Scientist: The surface this binder covers runs from a hydrophobic helical patch to a groove lined by strands and a second set of helical side chains. It belongs to a GNAT family N-acetyltransferase from Lactobacillales.

The target sequence is: MIKKLDEINSNQLQYIYTIWLTSNIETHFYINPVFWNSMEIVVKEEFLKANIFIFEHNGEIEGFIGLQDNYIAGLFVKKEKRNYGIGKLLLNEVKKTKNNLMLSVYQKNKKAISFYENEGFKIIEEQLDENTNELEYKMIWNHNI

The starting three-helix minibinder is: MSEFEEVYKAFQKGFNPKNADKFVELVEEFKENGEDDEEKRKELLKYQREILKLVRKLFNFFF

Folding the sequences together gives this model.
């Protein structure tokens, strides 16, 4: 069900890009959907640099988590598959290979904060993101705590 | 100063539909008029990367 992508093939890359794209379009309906698609090349560049773990069911990718070393860059689940525990499964798989994990999340994203707190992450820092003027939390998970 | 740089600076002040529309307009204009201009293509990619950096924390957790 879950595997690490050592070398992402073009079909896998397109599939995880589509999950990213549709998730942003659906959640941010107030933004021109062409804006999201206009960044395809650079989004795929970032996916090719990341450590990607996927959740597959019946040969279909239903979610993925992207890492940069111990930093969680993103966690995505297809809309119709959300709230069935796929996010927790992806996160637990990543925990097996790491002594610690870190992420940044904006304070306003209460759902993500609650999810990560329930998964053993703690808020360790609050700061203003000077690029967006949003308050952000830094959260950490430690294997031995 | 390029139009991409101006849109990027607007994004630094806030992510909203107006700024997203301006960026889309510039990308579409590039596709129609500038695709064979190597320097414009590099500039587009540069600002696409910078805009992605600005917005990725807002939009990277969907579960």
């Amino acid at each position: 069900m879950i595997k690490k992508l050592d070398e992402i093939n073009s079909n896998q890359l397109q599939y995880i890009y589509t999950i990213w794209l549709t998730s942003n379009i659906e959640t941010h309906f107030y933004i021109n959907p062409v804006f999201w698609n206009s960044m395809e090349i650079v989004v795929k560049e970032e996916f090719l640099k990341a450590n990607i773990f996927i959740f597959e069911h019946n040969g279909e990718i239903e979610g993925f988590i992207g890492l940069q070393d111990n930093y969680i860059a993103g966690l995505f689940v297809k809309k119709e598959k959300r709230n069935y525990g796929i996010g927790k499964l992806l996160l637990n798989e990543v925990k097996k290979t790491k002594n610690n994990l870190m992420l940044s999340v904006y304070q306003k994203n209460k759902k993500a904060i609650s999810f990560y707190e329930n998964e053993g992450f703690k808020i360790i820092e609050e700061q203003l993101d000077e690029n967006t003027n949003e308050l952000e939390y830094k959260m950490i998970w430690n294997h031995n705590i | 100063m390029s139009e991409f740089e101006e849109v990027y600076k607007a994004f630094q002040k806030g992510f909203n539909p107006k700024n997203a529309d301006k960026f889309v307009e510039l990308v579409e204009e590039f596709k129609e008029n500038g695709e064979d201009d190597e320097e414009k293509r590099k500039e587009l990619l540069k600002y696409q990367r910078e805009i992605l950096k600005l917005v990725r924390k807002l939009f990277n957790f969907f579960f």

How do they fit together?

Colleague: All the structures and outcomes here are computed, with none measured in an experiment. The binder's Phe11, Phe15, Ala20, Phe23, Val24 and Ile51 gather around target Phe35. Its third helix runs past target Val42 toward Tyr106, and its tail, Phe61 to Phe63, lies around target Leu75.

Scientist: What does Gln12 to Leu do? That glutamine, in the binder's first helix, only grazes target Asn131 and Thr132.

Colleague: The swap is predicted to improve binding, and this mutant becomes the baseline. Leu12 rests against both loop residues, probably because its branched, nonpolar side chain fits their carbon atoms better. Elsewhere, binder Leu54 shifts from target Asn131 to Tyr106.

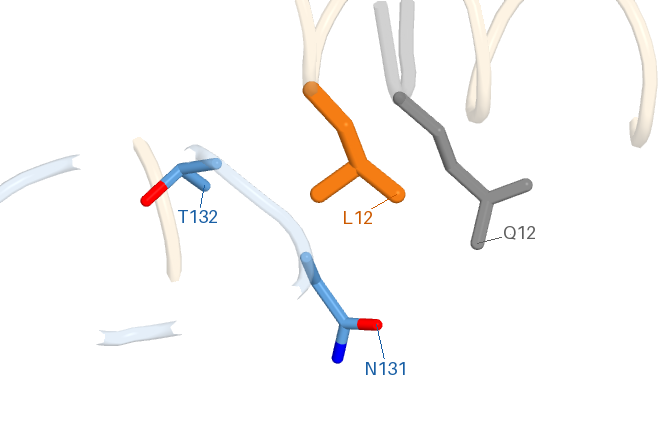
Gln12 to Leu beside target Asn131 and Thr132, with the old side chain gray, the new one orange and target residues blue. Throughout, dashed lines are the polar contacts of just the one model drawn; the discussion ignores those that don't recur across predictions.

Scientist: In the third helix, Leu52 touches target Val42, Val43 and Glu46, Arg56 pairs with Glu46, and Leu58 lies on Tyr106. What about Leu52 to Ala, Arg56 to Asn and Leu58 to Glu?

Colleague: Together they are expected to hurt. Glu58 forms a salt bridge with target Lys108, but Ala52 and Asn56 hardly reach the surface. The new charge pair seems not to repay the lost packing and arginine bridge.

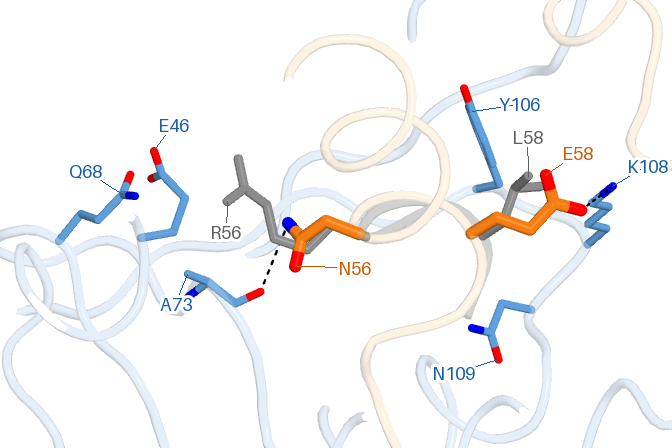
Leu58 to Glu and Arg56 to Asn, with target Glu46, Ala73, Tyr106 and Lys108.

Scientist: And Phe15 to Val, Val24 to His and Phe61 to Met? Phe15 covers target Ile31, Phe35 and Trp36, Val24 meets Val34 and Phe35, and Phe61 meets Ala112 and Tyr116.

Colleague: That mutant is expected to be a weaker binder. Val15 makes little contact, His24 keeps only target Val34, and Met61 moves to target Lys111. Hydrophobic coverage thins in separate places, so the blame may be shared.

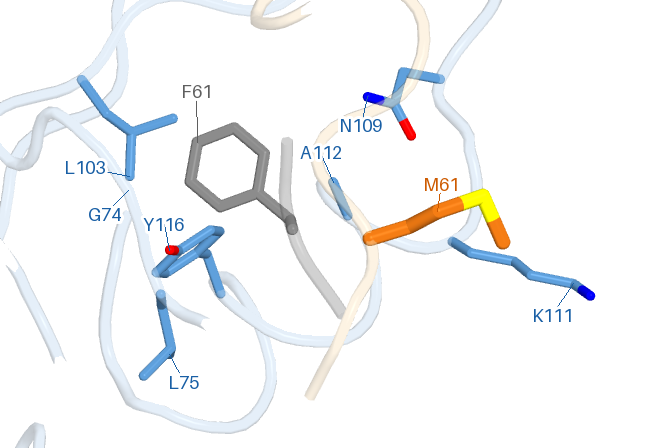
Phe61 to Met, with target Lys111, Ala112 and Tyr116.

Scientist: The terminal Phe63 sits against target Leu75, Ala112 and Phe115. What happens with Phe63 to Gln?

Colleague: Predicted binding is about unchanged, and the baseline keeps Phe63. Gln63 merely brushes target Arg82 and Asn83, while binder Phe61 picks up target Lys111. The terminal ring may matter less than its contacts suggest.

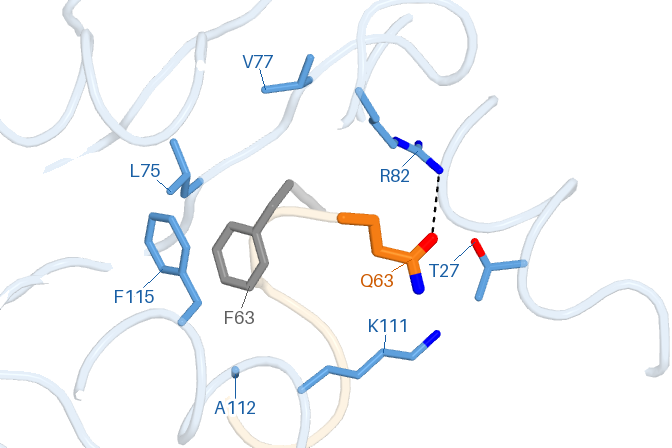
Phe63 to Gln, with target Leu75, Arg82, Ala112 and Phe115.

Scientist: Suppose Phe63 to Ile comes with Leu12 to Glu and Lys57 to Met. Leu12 covers target Asn131 and Thr132, while Lys57 bridges to target Asp129 and Glu136 and shares a backbone hydrogen bond with Tyr106.

Colleague: The combination is computed to be unfavorable. Ile63 still occupies the hydrophobic pocket, but Glu12 scarcely meets the target and Met57 has no lasting contact. Removing a positive charge beside two acidic residues is a plausible cause, as is losing the leucine's packing.

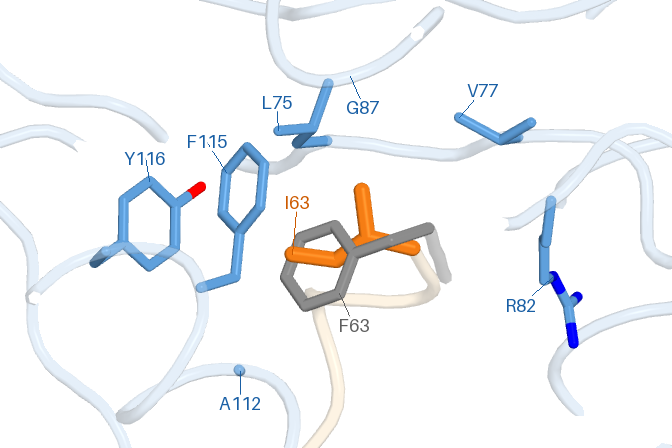
Phe63 to Ile, with target Leu75, Ala112, Phe115 and Tyr116.

Scientist: How about Leu12 to Tyr at that same target loop, Phe63 to Leu in the pocket, and Glu28 to Gln, where the second helix skims target Val34?

Colleague: That gives a large predicted loss. Tyr12 only grazes target Asn131, Leu63 lets go of Ala112, and Gln28 stays peripheral. Binder Leu54 and Lys57 also lose interactions with target Tyr106. Tyrosine may fit the loop poorly, though the contacts don't clearly explain so large a drop.

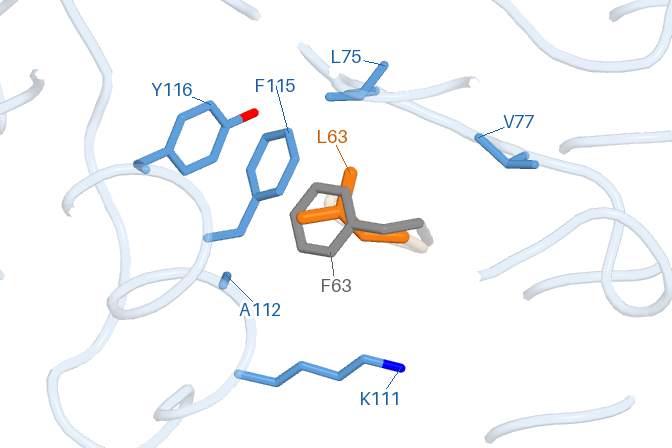
Phe63 to Leu, with target Leu75, Ala112 and Phe115.

Scientist: Take Leu12 to Lys, Asn16 to Gln and Ala20 to Glu. Besides Leu12 on its loop, Asn16 brushes target Ile31, and Ala20 nestles against Ile31 and Phe35.

Colleague: This is predicted to impair binding severely. Lys12 gains a backbone hydrogen bond with target Thr132, Gln16 drifts clear, and Glu20 keeps alanine's neighbors. However, binder Pro17 loses target Tyr30 and Ile31, and Phe15 loses Trp36. A larger, charged residue at position 20 may pry this hydrophobic region apart.

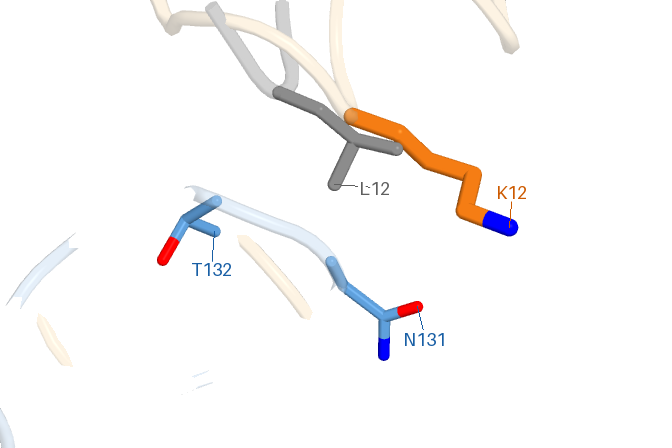
Leu12 to Lys, with target Asn131 and Thr132.

Scientist: Leu54, in the third helix, leans on target Tyr106. What does Leu54 to Phe do alone?

Colleague: It is expected to hurt. Phe54 keeps target Tyr106 and adds Thr132, while binder Lys57 gains target Ser104. The contacts don't explain this result, and touching more residues evidently guarantees nothing.

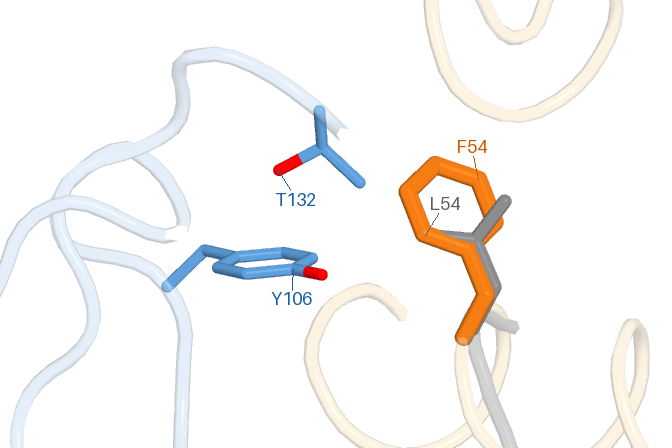
Leu54 to Phe, with target Tyr106 and Thr132.

Scientist: What of Ala20 to Pro, Leu54 to Lys and Phe61 to Tyr? Their target partners are Ile31 and Phe35, then Tyr106, then Ala112 and Tyr116.

Colleague: The mutant is expected to be a much weaker binder. Tyr61 adds hydrogen bonds to the backbone of target Ile72 and Ser104, but Pro20 loses Phe35 and Lys54 trades Tyr106 for Asn131. Proline may distort the second helix, which would fit nearby binder Phe15 losing target Ile31 and Trp36.

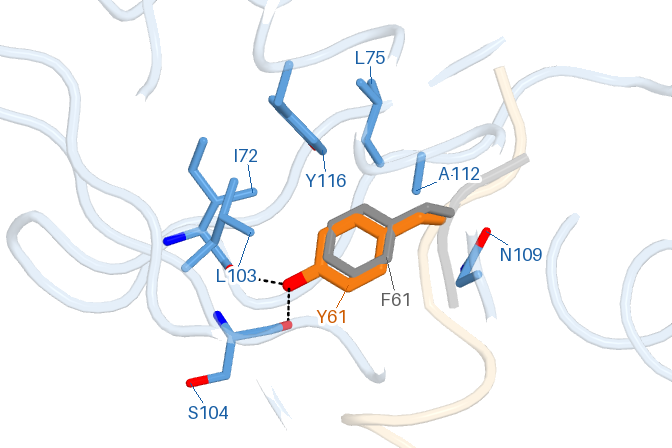
Phe61 to Tyr, with target Ile72, Ser104, Ala112 and Tyr116.

Scientist: Phe62 contacts target Ser23, Asn24, Thr27, Phe76 and Arg82. What if Phe62 to Gln joins Phe15 to Leu and Asn16 to Leu, in the binder loop over target Ile31?

Colleague: The result is a predicted loss. Both leucines keep their predecessors' contacts, and Gln62 hydrogen-bonds to target Thr27 while retaining backbone bonds with Leu75 and Val77. Binder Leu54 and Lys57 lose interactions with target Tyr106, so the cost may be indirect.

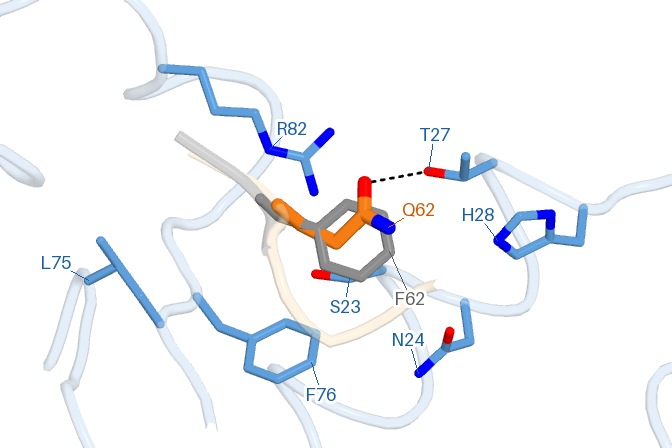
Phe62 to Gln, with target Ser23, Thr27, Leu75 and Phe76.

Scientist: Consider Ala20 to Gln, Phe61 to Lys and Phe62 to Trp, where the old residues touch target Phe35, Tyr116 and Phe76 respectively.

Colleague: That is computed to be highly unfavorable. No reliable bound arrangement emerges, so there are no new contacts to describe. Charge in a hydrophobic pocket or crowding from larger side chains could be responsible, but both are guesses.

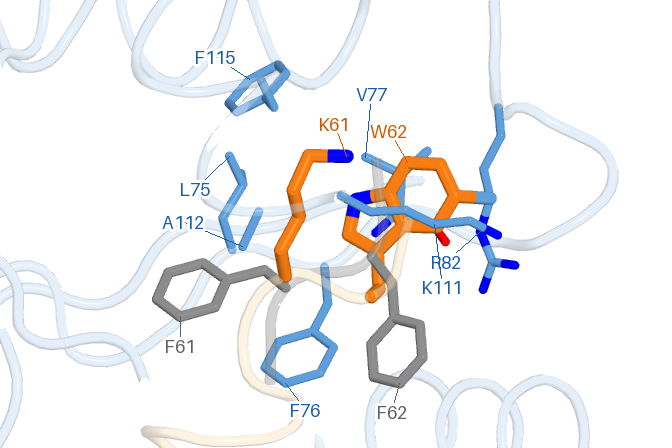
Phe62 to Trp and Phe61 to Lys, with target Leu75, Phe76, Ala112 and Phe115.

Scientist: And Phe62 to Glu by itself, replacing the ring between target Thr27 and Phe76?

Colleague: The prediction is essentially level, so Phe62 stays. Glu62 still lies against target Ser23, Thr27 and Phe76, hydrogen-bonds to Thr27, and preserves the backbone pairing with Leu75 and Val77. That pairing needs no particular side chain, which may help explain the tolerance.

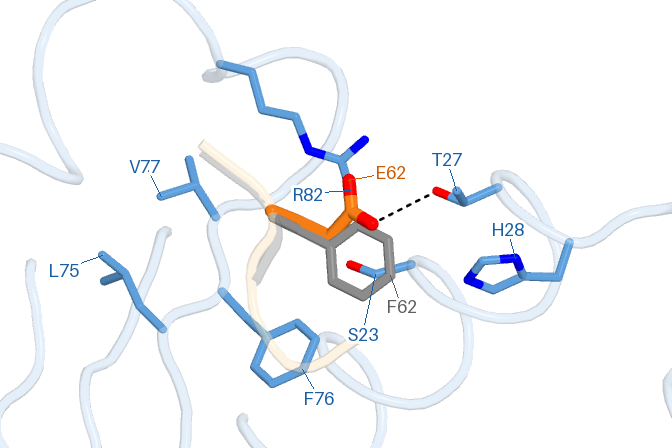
Phe62 to Glu, with target Ser23, Thr27, Leu75, Phe76 and Val77.

Scientist: What about Phe62 to Tyr there, plus Arg49 to Asp and Lys57 to Glu? Arg49 pairs with target Glu45, and Lys57 with target Asp129 and Glu136.

Colleague: These swaps are expected to hurt badly, and the binder cannot be placed with confidence. Both charge reversals would set acids against acids, so repulsion is a likelier cause than the added hydroxyl, although none is tested alone.

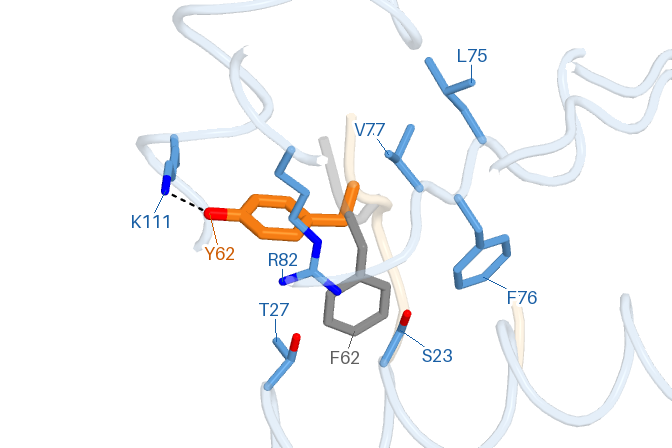
Phe62 to Tyr, with target Ser23, Thr27, Phe76 and Arg82.

Scientist: Ile51, in the third helix, touches target Phe35 and Met39. How does Ile51 to Val fare?

Colleague: It is predicted to impair binding. Val51 keeps both partners and binder Val55 gains target Phe35, but binder Gln48 loses target Met39. With one carbon fewer, valine probably fills this hydrophobic space less snugly.

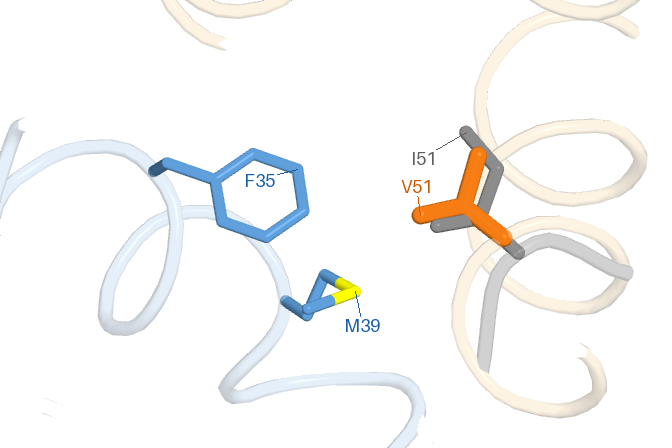
Ile51 to Val, with target Phe35 and Met39.

Scientist: Take Leu45 to Tyr, Gln48 to Met and Asn60 to Gly. Leu45 skims target Ile41 and Val42. Gln48 touches target Met39 and Val42 and bonds to the Ser38 backbone, while Asn60 hydrogen-bonds with target Trp20 and Leu75.

Colleague: Together they are expected to help, and all three join Leu12 in the baseline. Tyr45 settles onto target Ile41 and Val42, Met48 keeps Met39 and Val42, and the Gly60 backbone bonds to target Asn109. Better nonpolar coverage and a freer turn into the tail may outweigh the lost hydrogen bonds, but no single swap can take the credit. Binder Lys57 also gives up its bridge to target Asp129.

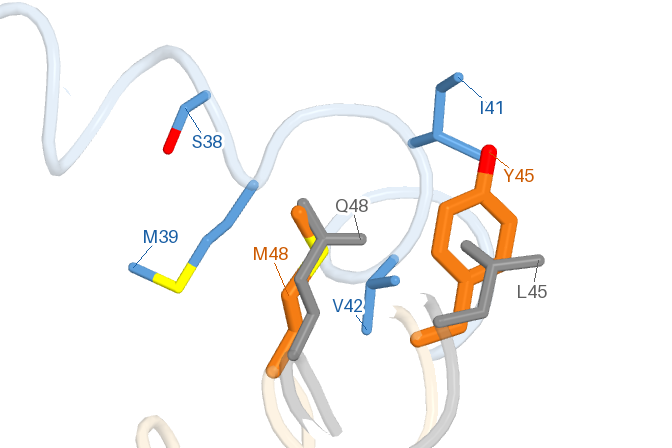
Gln48 to Met and Leu45 to Tyr, with target Ser38, Met39, Ile41 and Val42.

Scientist: Further along that helix, Val55 rests on target Trp36. What does Val55 to Leu do?

Colleague: It is computed to be roughly neutral and isn't kept. Leu55 reaches target Phe35 as well as Trp36, but binder Ile51 loses Phe35, so the longer side chain may just redistribute the packing.

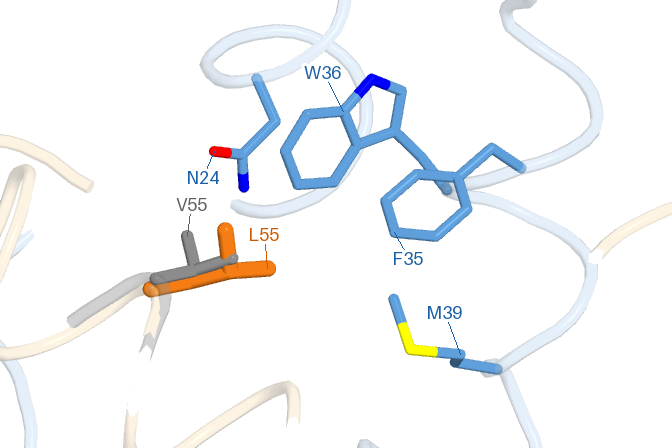
Val55 to Leu, with target Phe35, Trp36 and Met39.

Scientist: And Val55 to Leu with Glu3 to Lys and Phe62 to Ile? Glu3 has no regular target partner, while Phe62 touches target Ser23, Thr27, Phe76 and Arg82.

Colleague: Predicted binding hardly moves, and the baseline stands. Lys3 stays off the interface, Leu55 again reaches target Phe35, and Ile62 retains only a backbone bond with target Val77. This too suggests that the ring at position 62 is dispensable.

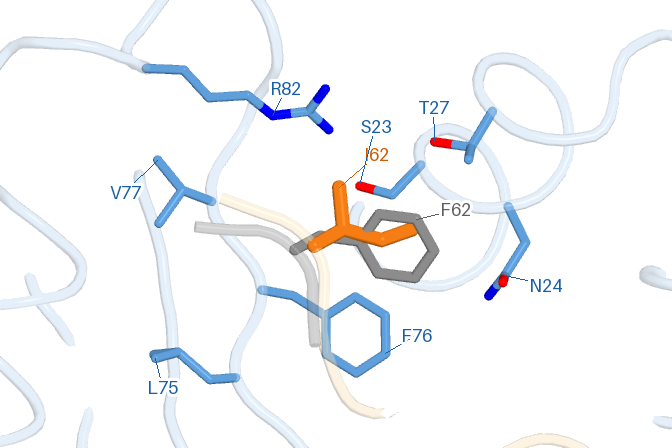
Phe62 to Ile, with target Ser23, Thr27, Phe76 and Val77.

Scientist: How about Phe15 to Trp, Arg49 to Trp and Phe63 to Leu? Phe15 covers the patch around target Phe35, Arg49 now touches Val42, and Phe63 meets Leu75, Lys111, Ala112 and Phe115.

Colleague: A large loss is predicted. Trp15 keeps the same partners, Trp49 shifts to target Glu46, and Leu63 loses Lys111 and Ala112. Replacing a positive charge with a bulky ring near target acids may contribute, but the contacts leave the size of the loss unexplained.

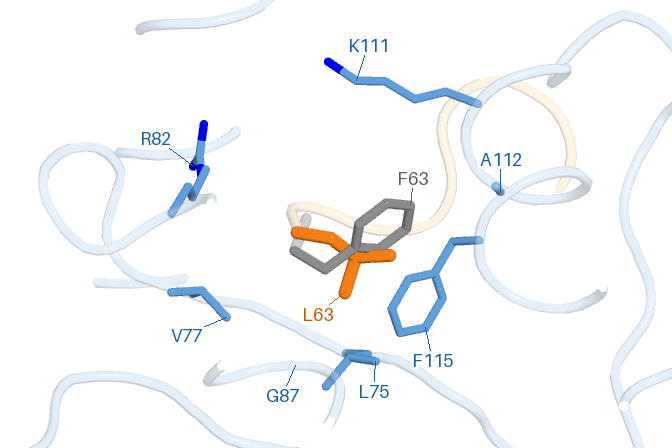
Phe63 to Leu, with target Leu75, Lys111, Ala112 and Phe115.

Scientist: What happens with Phe11 to Met, Leu58 to His and Phe61 to Gly? Phe11 touches target Phe35, Leu58 touches Tyr106 and Lys108, and Phe61 sits among Gly74, Val105, Ala112 and Tyr116.

Colleague: This mutant is expected to be a weaker binder. Met11 and His58 keep those partners, and His58 adds a hydrogen bond to target Lys108, but Gly61 only brushes target Leu75. Emptying the ring's pocket is the likeliest cost.

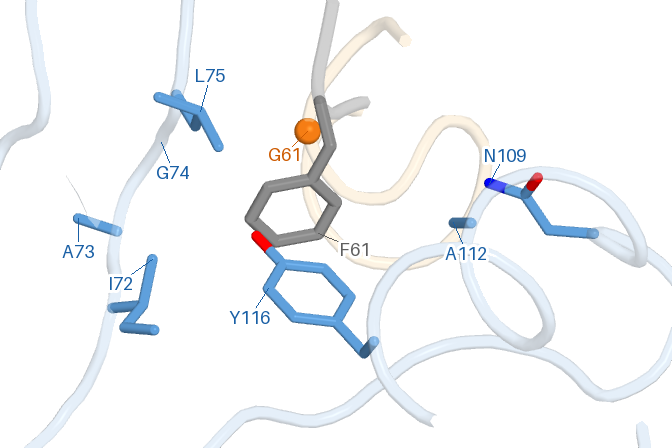
Phe61 to Gly, with target Gly74, Leu75, Ala112 and Tyr116.

Scientist: Which design comes out best overall?

Colleague: The one carrying Gln12 to Leu, Leu45 to Tyr, Gln48 to Met and Asn60 to Gly. It is expected to be a much stronger binder than the start, and its interface is modelled with confidence.

Its sequence is: MSEFEEVYKAFLKGFNPKNADKFVELVEEFKENGEDDEEKRKELYKYMREILKLVRKLFGFFF

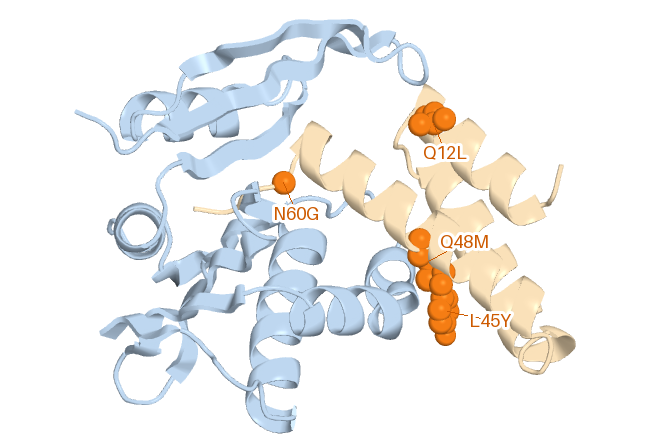
The whole final complex, with the target pale blue, the binder pale orange and the side chains that differ from the start as orange spheres.

Scientist: So what does this target want from a binder?

Colleague: The predictions favor close hydrophobic coverage around target Phe35, supplied by binder Phe11, Phe15, a small Ala20, Val24 and Ile51. They favor leucine at binder position 12 against target Asn131 and Thr132, and leucine over phenylalanine at position 54. Single swaps support the choices at positions 12, 51 and 54. Binder Tyr45 and Met48 over target Val42, with Gly60 before the tail, are favored as a set.

They also appear to favor phenylalanine at binder position 61 and a positive Lys57 near target Glu136, though that evidence comes from combined swaps. Positions 62 and 63 each tolerate a polar replacement. The predictions argue against acids facing the target's acidic patches, bulk or proline at position 20, and giving up hydrophobic packing for an extra hydrogen bond or salt bridge.